Q: The target is UPF0235 protein AVDCRST_MAG63-1646, a bacterial protein: MADVIISVRVTPRGDRDGVLGVRDGVLLVRVAAPPVGGAANQACVRLIADAFGIRKSQVEIAGGAGARDKRVVLRGVTPDDAARRLAALAAAPDNKKTAP
The starting binder is a minibinder of 82 residues: QSAFFTFRAAFFRLAKAGRTADVEALLKKKGFDPKDIREAMSLVRRSARASSAEDKIIVDFYITQLLERNRDKFEGKEDESQ

Modelled complex:
Amino acid sequence: MADVIISVRVTPRGDRDGVLGVRDGVLLVRVAAPPVGGAANQACVRLIADAFGIRKSQVEIAGGAGARDKRVVLRGVTPDDAARRLAALAAAPDNKKTAP
Amino acid sequence: QSAFFTFRAAFFRLAKAGRTADVEALLKKKGFDPKDIREAMSLVRRSARASSAEDKIIVDFYITQLLERNRDKFEGKEDESQ
């Protein structure tokens, strides 16, 4: 089964967890959790699993666990599938606020 | 802190500005082998001429994959030329 490593840039301490978009082939995410400990990483894993339609067990932070720039392994995801998912996520980011 | 992140940002900044000779020089300076440089320059040209946002994102992802497989060049002692 093929695996792929994607690059993820995390903005910590946002007001909510969410996918912000894609820039320069990098998935941009925001997490509400502080950057310390496992909470930010767990939120990141959850967001990525949801964004790619895979299980959390298929998502592993392989590098940058304590950093904003993370290397994330997507198990059972081909590079072509990852590329198409990133394009779809860029078209429908959840960064926008709704008007009151 | 992340030399890789800084390099990637510079790479895409130059590529977006159409400064392809500078992109190639950046890769050579960092010690990418000729095959990877040829592939990177081909991808940069494809990204610049992409007809849709989807195609550009796909090509840019492959650029980042190429840079990522050379990540060991950013982890310290290899080739401290500046």
């Amino acid at each position: 089964m093929a695996d792929v490593i994607i690059s993820v840039r995390v903005t910590p301490r946002g007001d909510r967890d969410g996918v912000l978009g894609v820039r320069d082939g990098v998935l941009l995410v925001r997490v509400a959790a502080p950057p310390v400990g496992g909470a930010a990483n767990q939120a990141c894993v959850r967001l990525i699993a949801d964004a790619f339609g895979i299980r959390k067990s298929q998502v592993e932070i392989a590098g940058g666990a304590g950093a904003r720039d993370k290397r994330v392994v997507l198990r059972g995801v081909t590079p072509d599938d990852a590329a198409r998912r990133l394009a779809a996520l860029a078209a429908a980011p959840d960064n926008k606020k709704t008007a009151p | 802190q992340s030399a890789f992140f800084t390099f990637r940002a510079a790479f895409f900044r130059l590529a977006k500005a159409g400064r392809t000779a500078d992109v190639e020089a950046l890769l050579k300076k960092k010690g990418f082998d000729p095959k990877d440089i040829r592939e990177a320059m081909s991808l940069v040209r494809r990204s610049a001429r992409a007809s849709s946002a989807e195609d550009k994102i796909i090509v840019d992802f492959y650029i980042t994959q190429l840079l990522e497989r050379n990540r060991d060049k950013f982890e310290g002692k290899e080739d401290e030329s500046q």
Where on the target does it sit?

A: Its first and fourth helices cover a site made of a target helix, neighbouring strands and a loop. On the binder's fourth helix, Phe61 rests against target Ile6, Pro79, Ala82, Ala83 and Leu86, while Ile57 and Ile58 cover the alanines and leucine further along that target helix. Tyr62 hydrogen-bonds to target Asp80. At the other side, binder Phe5 and Phe12 lie against target Asp69 and Asp24, Lys16 forms a salt bridge with Asp24, and Glu68 forms one with target Arg71. Two binder residues sit near a matching charge: Asp60 by target Asp24, and Arg71 by target Arg71. Nothing here has been tested at the bench; the structures and every effect on binding come from a model.

Q: Take I57V+E78D+E80L, one change on the fourth helix and two in the loop near the end of the chain. What happens?

A: Predicted affinity rises, and this variant becomes the current lead. Val57 still touches target Leu86 and Ala87 but gives up Ala90, which Ile57 had reached. Residues 78 and 80 have no lasting contact with the target before or after. The contacts therefore don't explain the gain, and it can't be assigned to any one change.

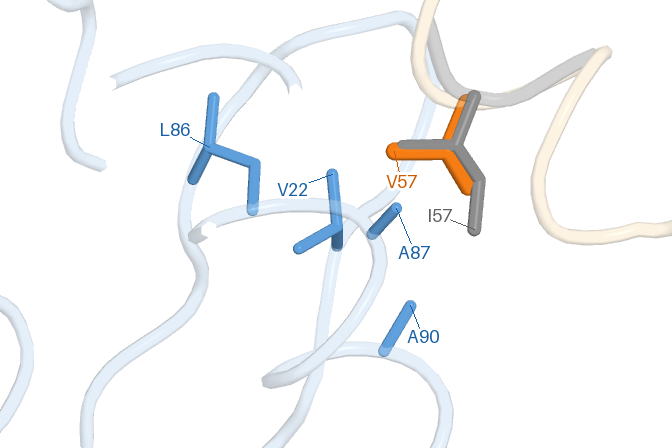
Close-up of I57V, with the old side chain in gray, the new one in orange, and target Val22, Leu86, Ala87 and Ala90 in blue. Dashes in these pictures mark polar contacts in a single prediction; the description keeps to bonds found in a majority of the models.

Q: Next is R8L+T64N, with one change on the first helix and one on the fourth.

A: Predicted affinity rises again, and the lead passes to this variant. Arg8 had hydrogen-bonded to target Ser7 and lain against Val26; Leu8 only grazes Asp24 and Val26. Asn64 takes over a hydrogen bond to Ser7 and rests on Gly25, where Thr64 had bonded to the backbone of Asp24. Binder Phe5 also gains Ser7 and Val26, and Glu68 gains Ile5. Asparagine's polar side chain probably suits polar Ser7, but the two changes share the credit.

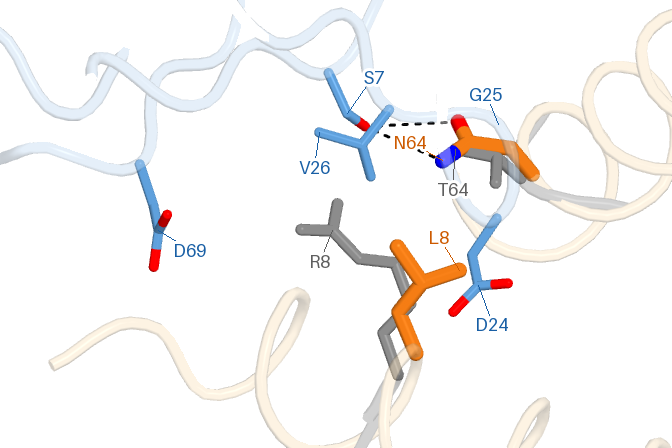
Close-up of R8L and T64N beside target Ser7, Asp24, Gly25, Val26 and Asp69.

Q: What about E68L+G76E, on the fourth helix and in the loop after it?

A: Predicted affinity stays about level, so the current lead is kept. Glu68 had touched target Ile5 and formed a salt bridge with target Arg71. Leu68 loses the charge pairing but lies against both residues, and Asn64 adds a hydrogen bond to the backbone of Asp24. Residue 76 has no lasting contact either way. Possibly the nonpolar contact with Ile5 makes up for the lost salt bridge.

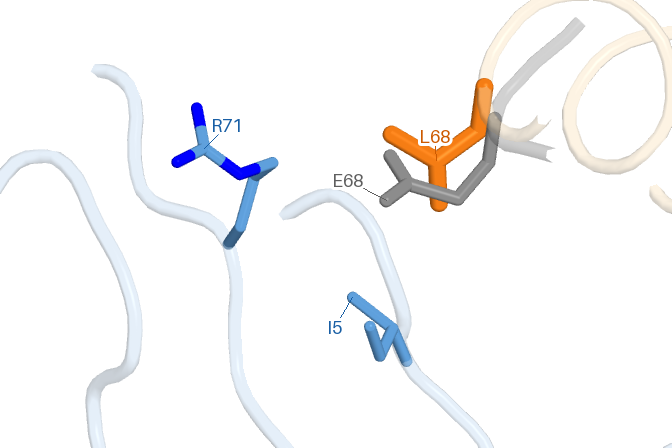
Close-up of E68L beside target Ile5 and Arg71.

Q: And F4L+V57W, on the first and fourth helices?

A: Predicted affinity falls sharply, and the lead stands. Leu4 brushes target Ser7 just as Phe4 did. Val57 had touched Val22, Leu86 and Ala87; Trp57 keeps Val22 and reaches Ala90, but loses the other two. Tryptophan is probably too bulky for this spot, although F4L came with it.

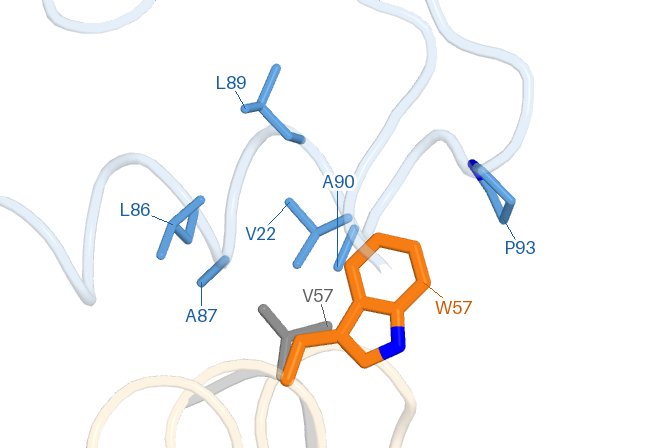
Close-up of V57W, with target Val22, Leu86, Ala87, Leu89, Ala90 and Pro93.

Q: Consider F5E+F12Y+D60L, two changes on the first helix and one on the fourth.

A: Predicted affinity drops far below the lead, which is unchanged. Phe5 had covered target Ser7, Val26, Asp69 and Lys70, and Glu5 holds none of them. Tyr12 loses Phe12's contact with Asp24, while Leu60 touches Asp24 and Gly25. Nearby, Asn64 loses both Ser7 and Gly25, and Phe61 exchanges Ile6 for Val4. A negative Glu5 is likely unwelcome near Asp69, but the three changes can't be separated.

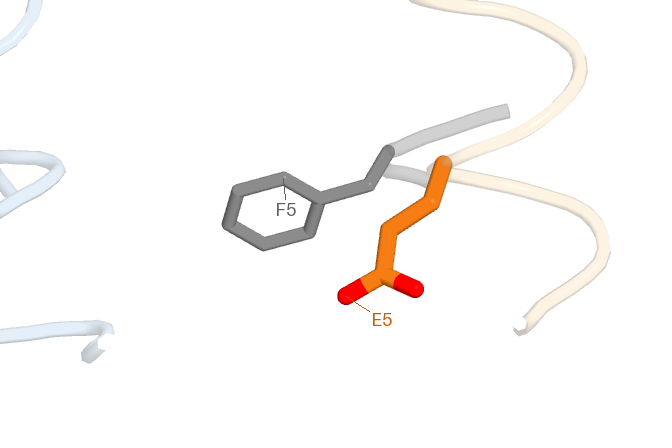
Close-up of F5E, with the old binder laid onto the new pose and no target residue close enough to be drawn.

Q: Now F12K+K16I+V57L, again across the first and fourth helices.

A: This variant's predicted affinity falls a long way, leaving the lead in place. Lys12 only skims target Asp24, which Phe12 had covered, and Ile16 loses Lys16's salt bridge to that same aspartate. Leu57 touches Ala87 and Ala90 but not Val22 or Leu86. Ile58 loses Ala87, Phe61 swaps Ile6 for Val4, and Asn64 swaps Ser7 for the backbone of Gly25. One plausible cost is at position 16, since uncharged isoleucine can't pair with Asp24.

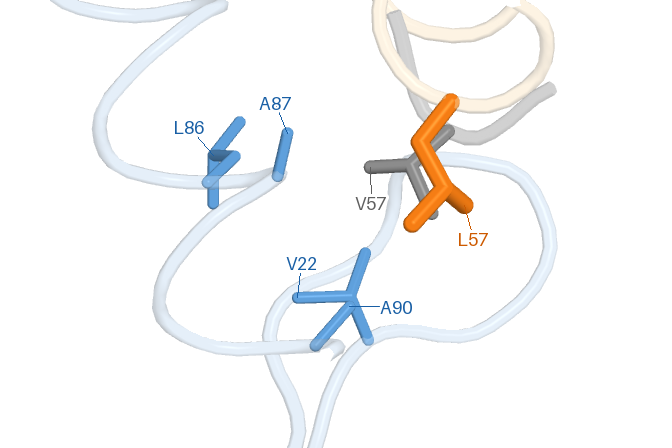
Close-up of V57L beside target Val22, Leu86, Ala87 and Ala90.

Q: How does I58T+R71P do, with both changes on the fourth helix?

A: Predicted affinity falls, though less steeply, and the lead holds. Ile58 had rested against target Ala83 and Ala87, which Thr58 just touches. Pro71 loses the binder arginine's contact with target Arg71, and Asn64 loses Gly25. Threonine is more polar than isoleucine, so it probably suits the two alanines less well. Removing the like charge at 71 brings no visible benefit in this pairing.

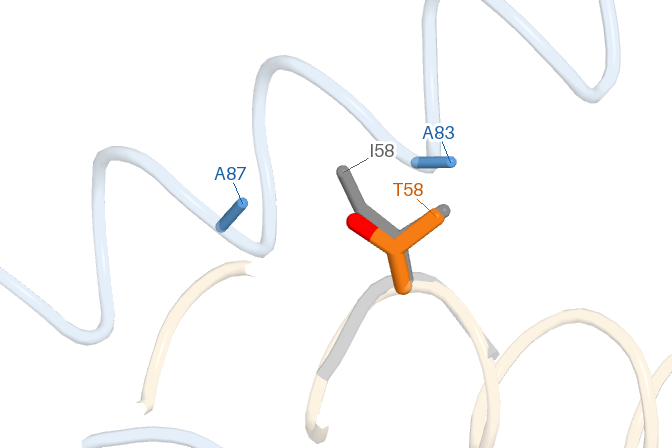
Close-up of I58T beside target Ala83 and Ala87.

Q: D60E+Y62D also places two changes on the fourth helix. What follows?

A: A large fall in predicted affinity, with no change of lead. The binder shifts on the target. Asp62 loses the hydrogen bond Tyr62 made to target Asp80, and Glu60 grazes Gly25 where Asp60 had lain against Asp24. Phe61 gains Val4, but Phe5 loses Val26 and Asn64 loses Gly25. Asp62 likely suffers from facing another negative charge at Asp80.

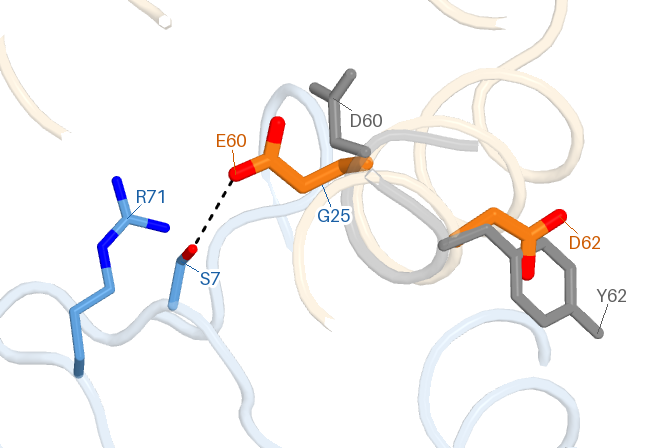
Close-up of D60E and Y62D, with the old binder laid onto the new pose and target Ser7, Gly25 and Arg71 drawn.

Q: Then F61Y+E68A, still on the fourth helix.

A: Predicted affinity falls, and the current lead remains. Tyr61 keeps target Ala83 and Leu86 but loses Ile6, Pro79 and Ala82. Ala68 gives up both the contact with Ile5 and the salt bridge with target Arg71. Val57 trades Val22 for Ala90, and Asn64 gains a hydrogen bond to the backbone of Asp24. Tyrosine's added hydroxyl is probably a poor match for this nonpolar patch, though E68A may share the blame.

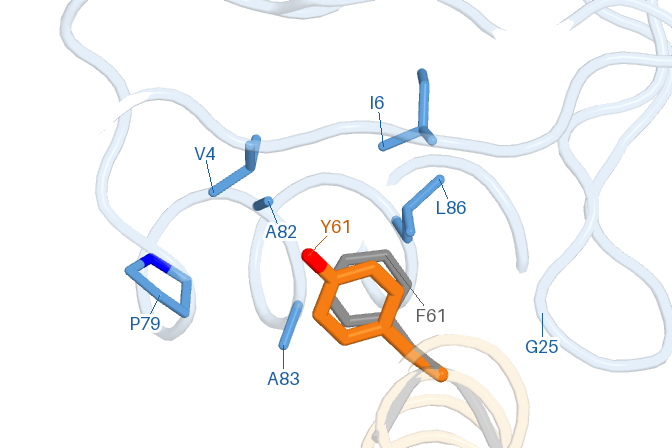
Close-up of F61Y, with target Val4, Ile6, Gly25, Pro79, Ala82, Ala83 and Leu86.

Q: Try L8R+V57F+E68Y, which puts arginine back at position 8 and changes two residues on the fourth helix.

A: Predicted affinity falls sharply, so the lead is untouched. The model doesn't settle on a reliable placement for this variant, and no new contacts can be read. In the lead, Val57 touches target Val22, Leu86 and Ala87, Glu68 pairs with target Arg71, and Leu8 does little. Phenylalanine may be too large at 57, but the contacts can't show which change does the harm.

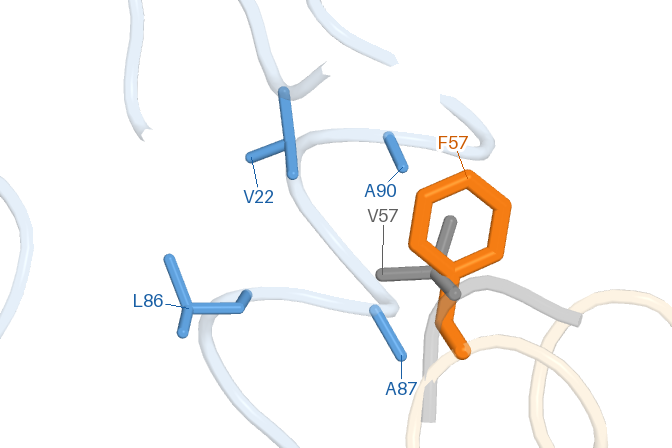
Close-up of V57F, with target Val22, Leu86, Ala87 and Ala90.

Q: E68L comes up once more, this time as E68L+F74A, both on the fourth helix.

A: Predicted affinity rises, and this variant becomes the current lead. Leu68 again replaces the salt bridge with contacts to target Ile5 and Arg71, and Asn64 again adds its hydrogen bond to the backbone of Asp24. Residue 74 has no lasting contact before or after. E68L with G76E was roughly neutral, so the partner change matters, but the contacts don't show whether F74A helps or G76E had held the earlier variant back.

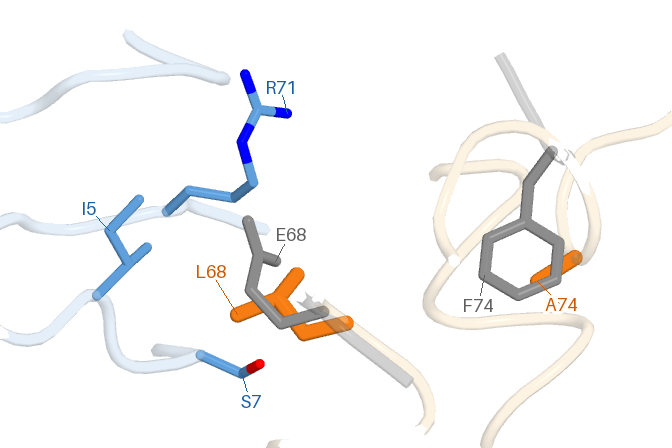
Close-up of E68L and F74A, with target Ile5, Ser7 and Arg71.

Q: What does Q1E+E54D+I58R do, with one change at the start of the chain and two on the fourth helix?

A: Predicted affinity falls, and the lead stays put. Gln1 had hydrogen-bonded to target Arg9; Glu1 moves to Gly63 and Gly64 and forms a salt bridge with target Arg71. Asp54 is left just brushing Ala87. Arg58 keeps Ala83, loses Ala87 and lands against Arg84. Setting one positive charge against another there is a likely cost, and the new salt bridge doesn't rescue the set.

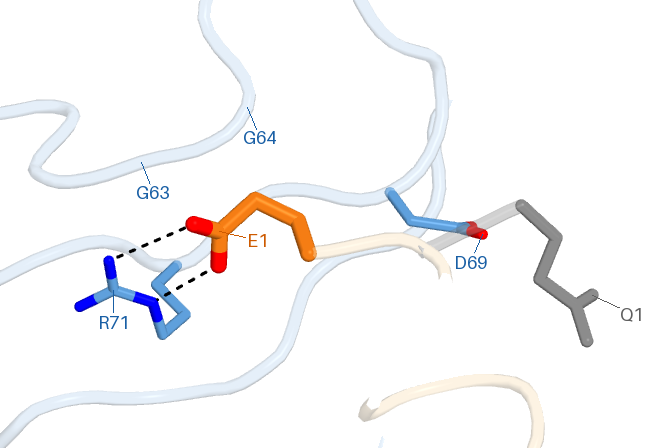
Close-up of Q1E, with the old binder laid onto the new pose and target Gly63, Gly64, Asp69 and Arg71 drawn.

Q: And F5I+F12W, both on the first helix?

A: Predicted affinity falls, with the lead unchanged. Phe5 had covered target Ser7, Val8, Val26 and Asp69, and Ile5 keeps only Asp69. Trp12 still lies against Asp24. Asn64 loses Gly25 and the backbone of Asp24, and Leu68 loses Ile5. Isoleucine is smaller than phenylalanine and probably covers too little here.

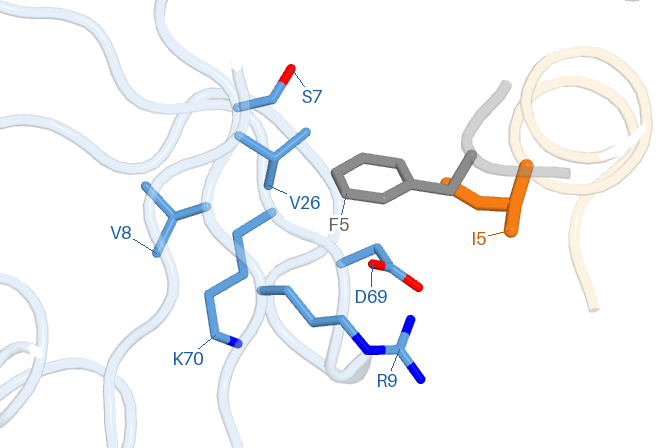
Close-up of F5I, with target Ser7, Val8, Arg9, Val26, Asp69 and Lys70.

Q: F12L+R71H changes the first helix and the far end of the fourth. How does it fare?

A: Predicted affinity falls far, and the lead carries on. Leu12 still touches target Asp24, while His71 loses the binder arginine's contact with target Arg71. Asn64 again loses Gly25 and the backbone of Asp24. Leucine has no aromatic ring, which may matter at 12, but the contacts don't account for so large a fall.

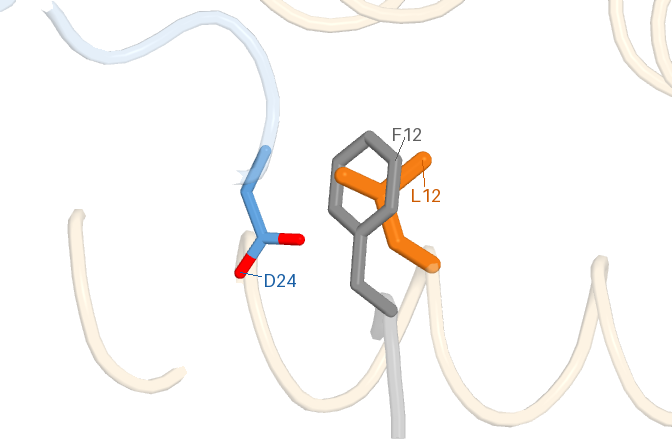
Close-up of F12L beside target Asp24.

Q: What of F12Y+V57I, which returns isoleucine to position 57?

A: Predicted affinity falls sharply, and the lead survives. Tyr12 keeps the contact with target Asp24. Ile57 keeps Leu86, Ala87 and Ala90 but loses Val22. Phe5 gains Lys70, Phe61 swaps Ile6 for Val4, and Asn64 swaps Ser7 for the backbone of Gly25. Valine's smaller size may suit position 57 better, but F12Y could be as much to blame.

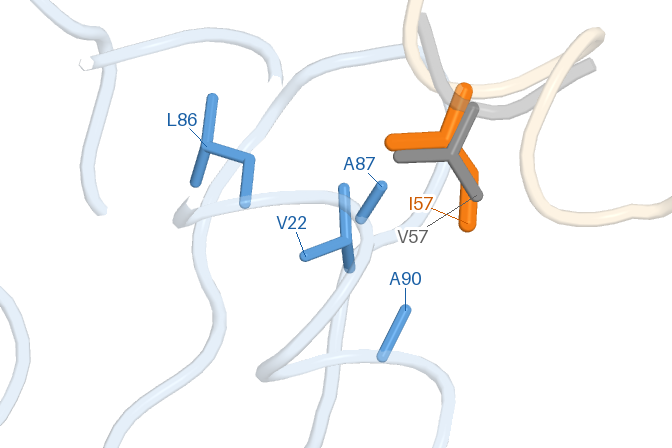
Close-up of V57I, with target Val22, Leu86, Ala87 and Ala90.

Q: Finally for the fourth helix, N64Y+L68I?

A: Predicted affinity falls far below the lead, which is kept. Tyr64 hydrogen-bonds to target Ser7, including its backbone, and touches Ile6, but loses Gly25 and the backbone of Asp24. Ile68 skims Ile5 and loses target Arg71. Phe61 gains Val4, Phe5 loses Val8, and the binder's own Arg71 loses target Arg71. Tyrosine is much larger than asparagine and probably disturbs its neighbours.

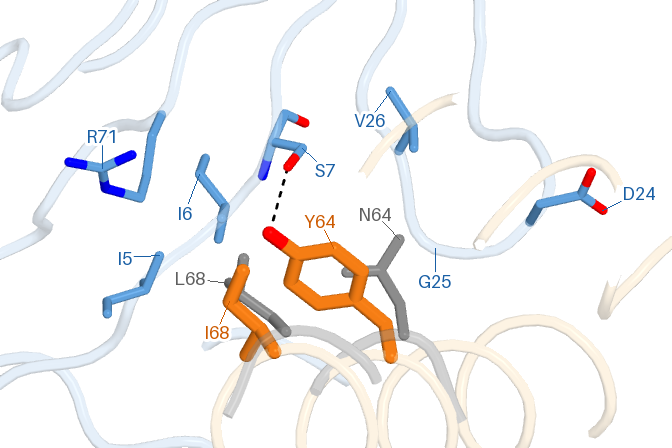
Close-up of N64Y and L68I, with target Ile5, Ile6, Ser7, Asp24, Gly25, Val26 and Arg71.

Q: Which design is best overall, and how does it differ from the start?

A: The best is the variant that brought in E68L+F74A. It carries R8L, I57V, T64N, E68L, F74A, E78D and E80L, and its predicted affinity is far above that of the starting design. Its sequence is: QSAFFTFLAAFFRLAKAGRTADVEALLKKKGFDPKDIREAMSLVRRSARASSAEDKVIVDFYINQLLLRNRDKAEGKDDLSQ

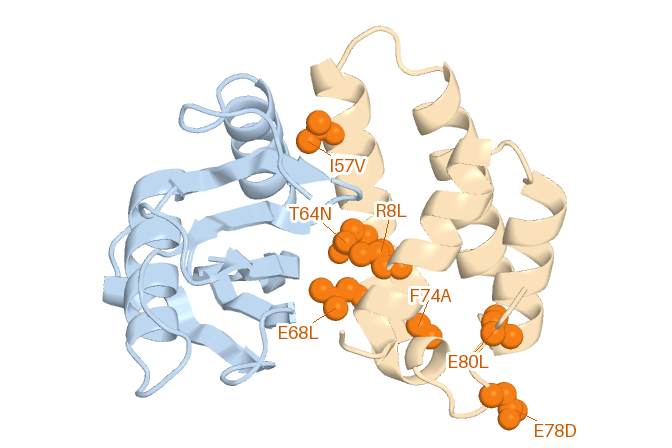
The whole final complex, with the target in pale blue, the binder in pale orange, and the side chains that differ from the start as orange spheres.

Q: What, then, does this target want from a binder?

A: The predictions favor a nonpolar fourth helix against the target's Pro79 to Ala90 stretch. Phe61 fills the centre, and tyrosine there came with a loss. Position 57 favors valine: isoleucine, leucine, phenylalanine and tryptophan all sat in variants that fell sharply. Position 58 favors isoleucine over threonine or arginine.

On the first helix, Phe5 should stay large and nonpolar, since glutamate and isoleucine both gave up most of its contacts. Phe12 is best kept too, as every replacement came with a fall, though always alongside other changes. Lys16 offers a positive charge to target Asp24.

Among the polar positions, asparagine is favored at 64, bonding to Ser7 and the backbone of Asp24, and Tyr62 is worth keeping for Asp80. Leucine at 68 looks at least as good as glutamate, while alanine, isoleucine and tyrosine all appeared in weaker variants. Asp60 and Arg71 sit near like charges, yet no variant that replaced them improved, and the contacts don't say why.

What to avoid is extra bulk at 57 or 64, negative charge near Asp69 or Asp80, and positive charge near Arg84. Most of these changes were tried in company, so each lesson is a lead to test singly.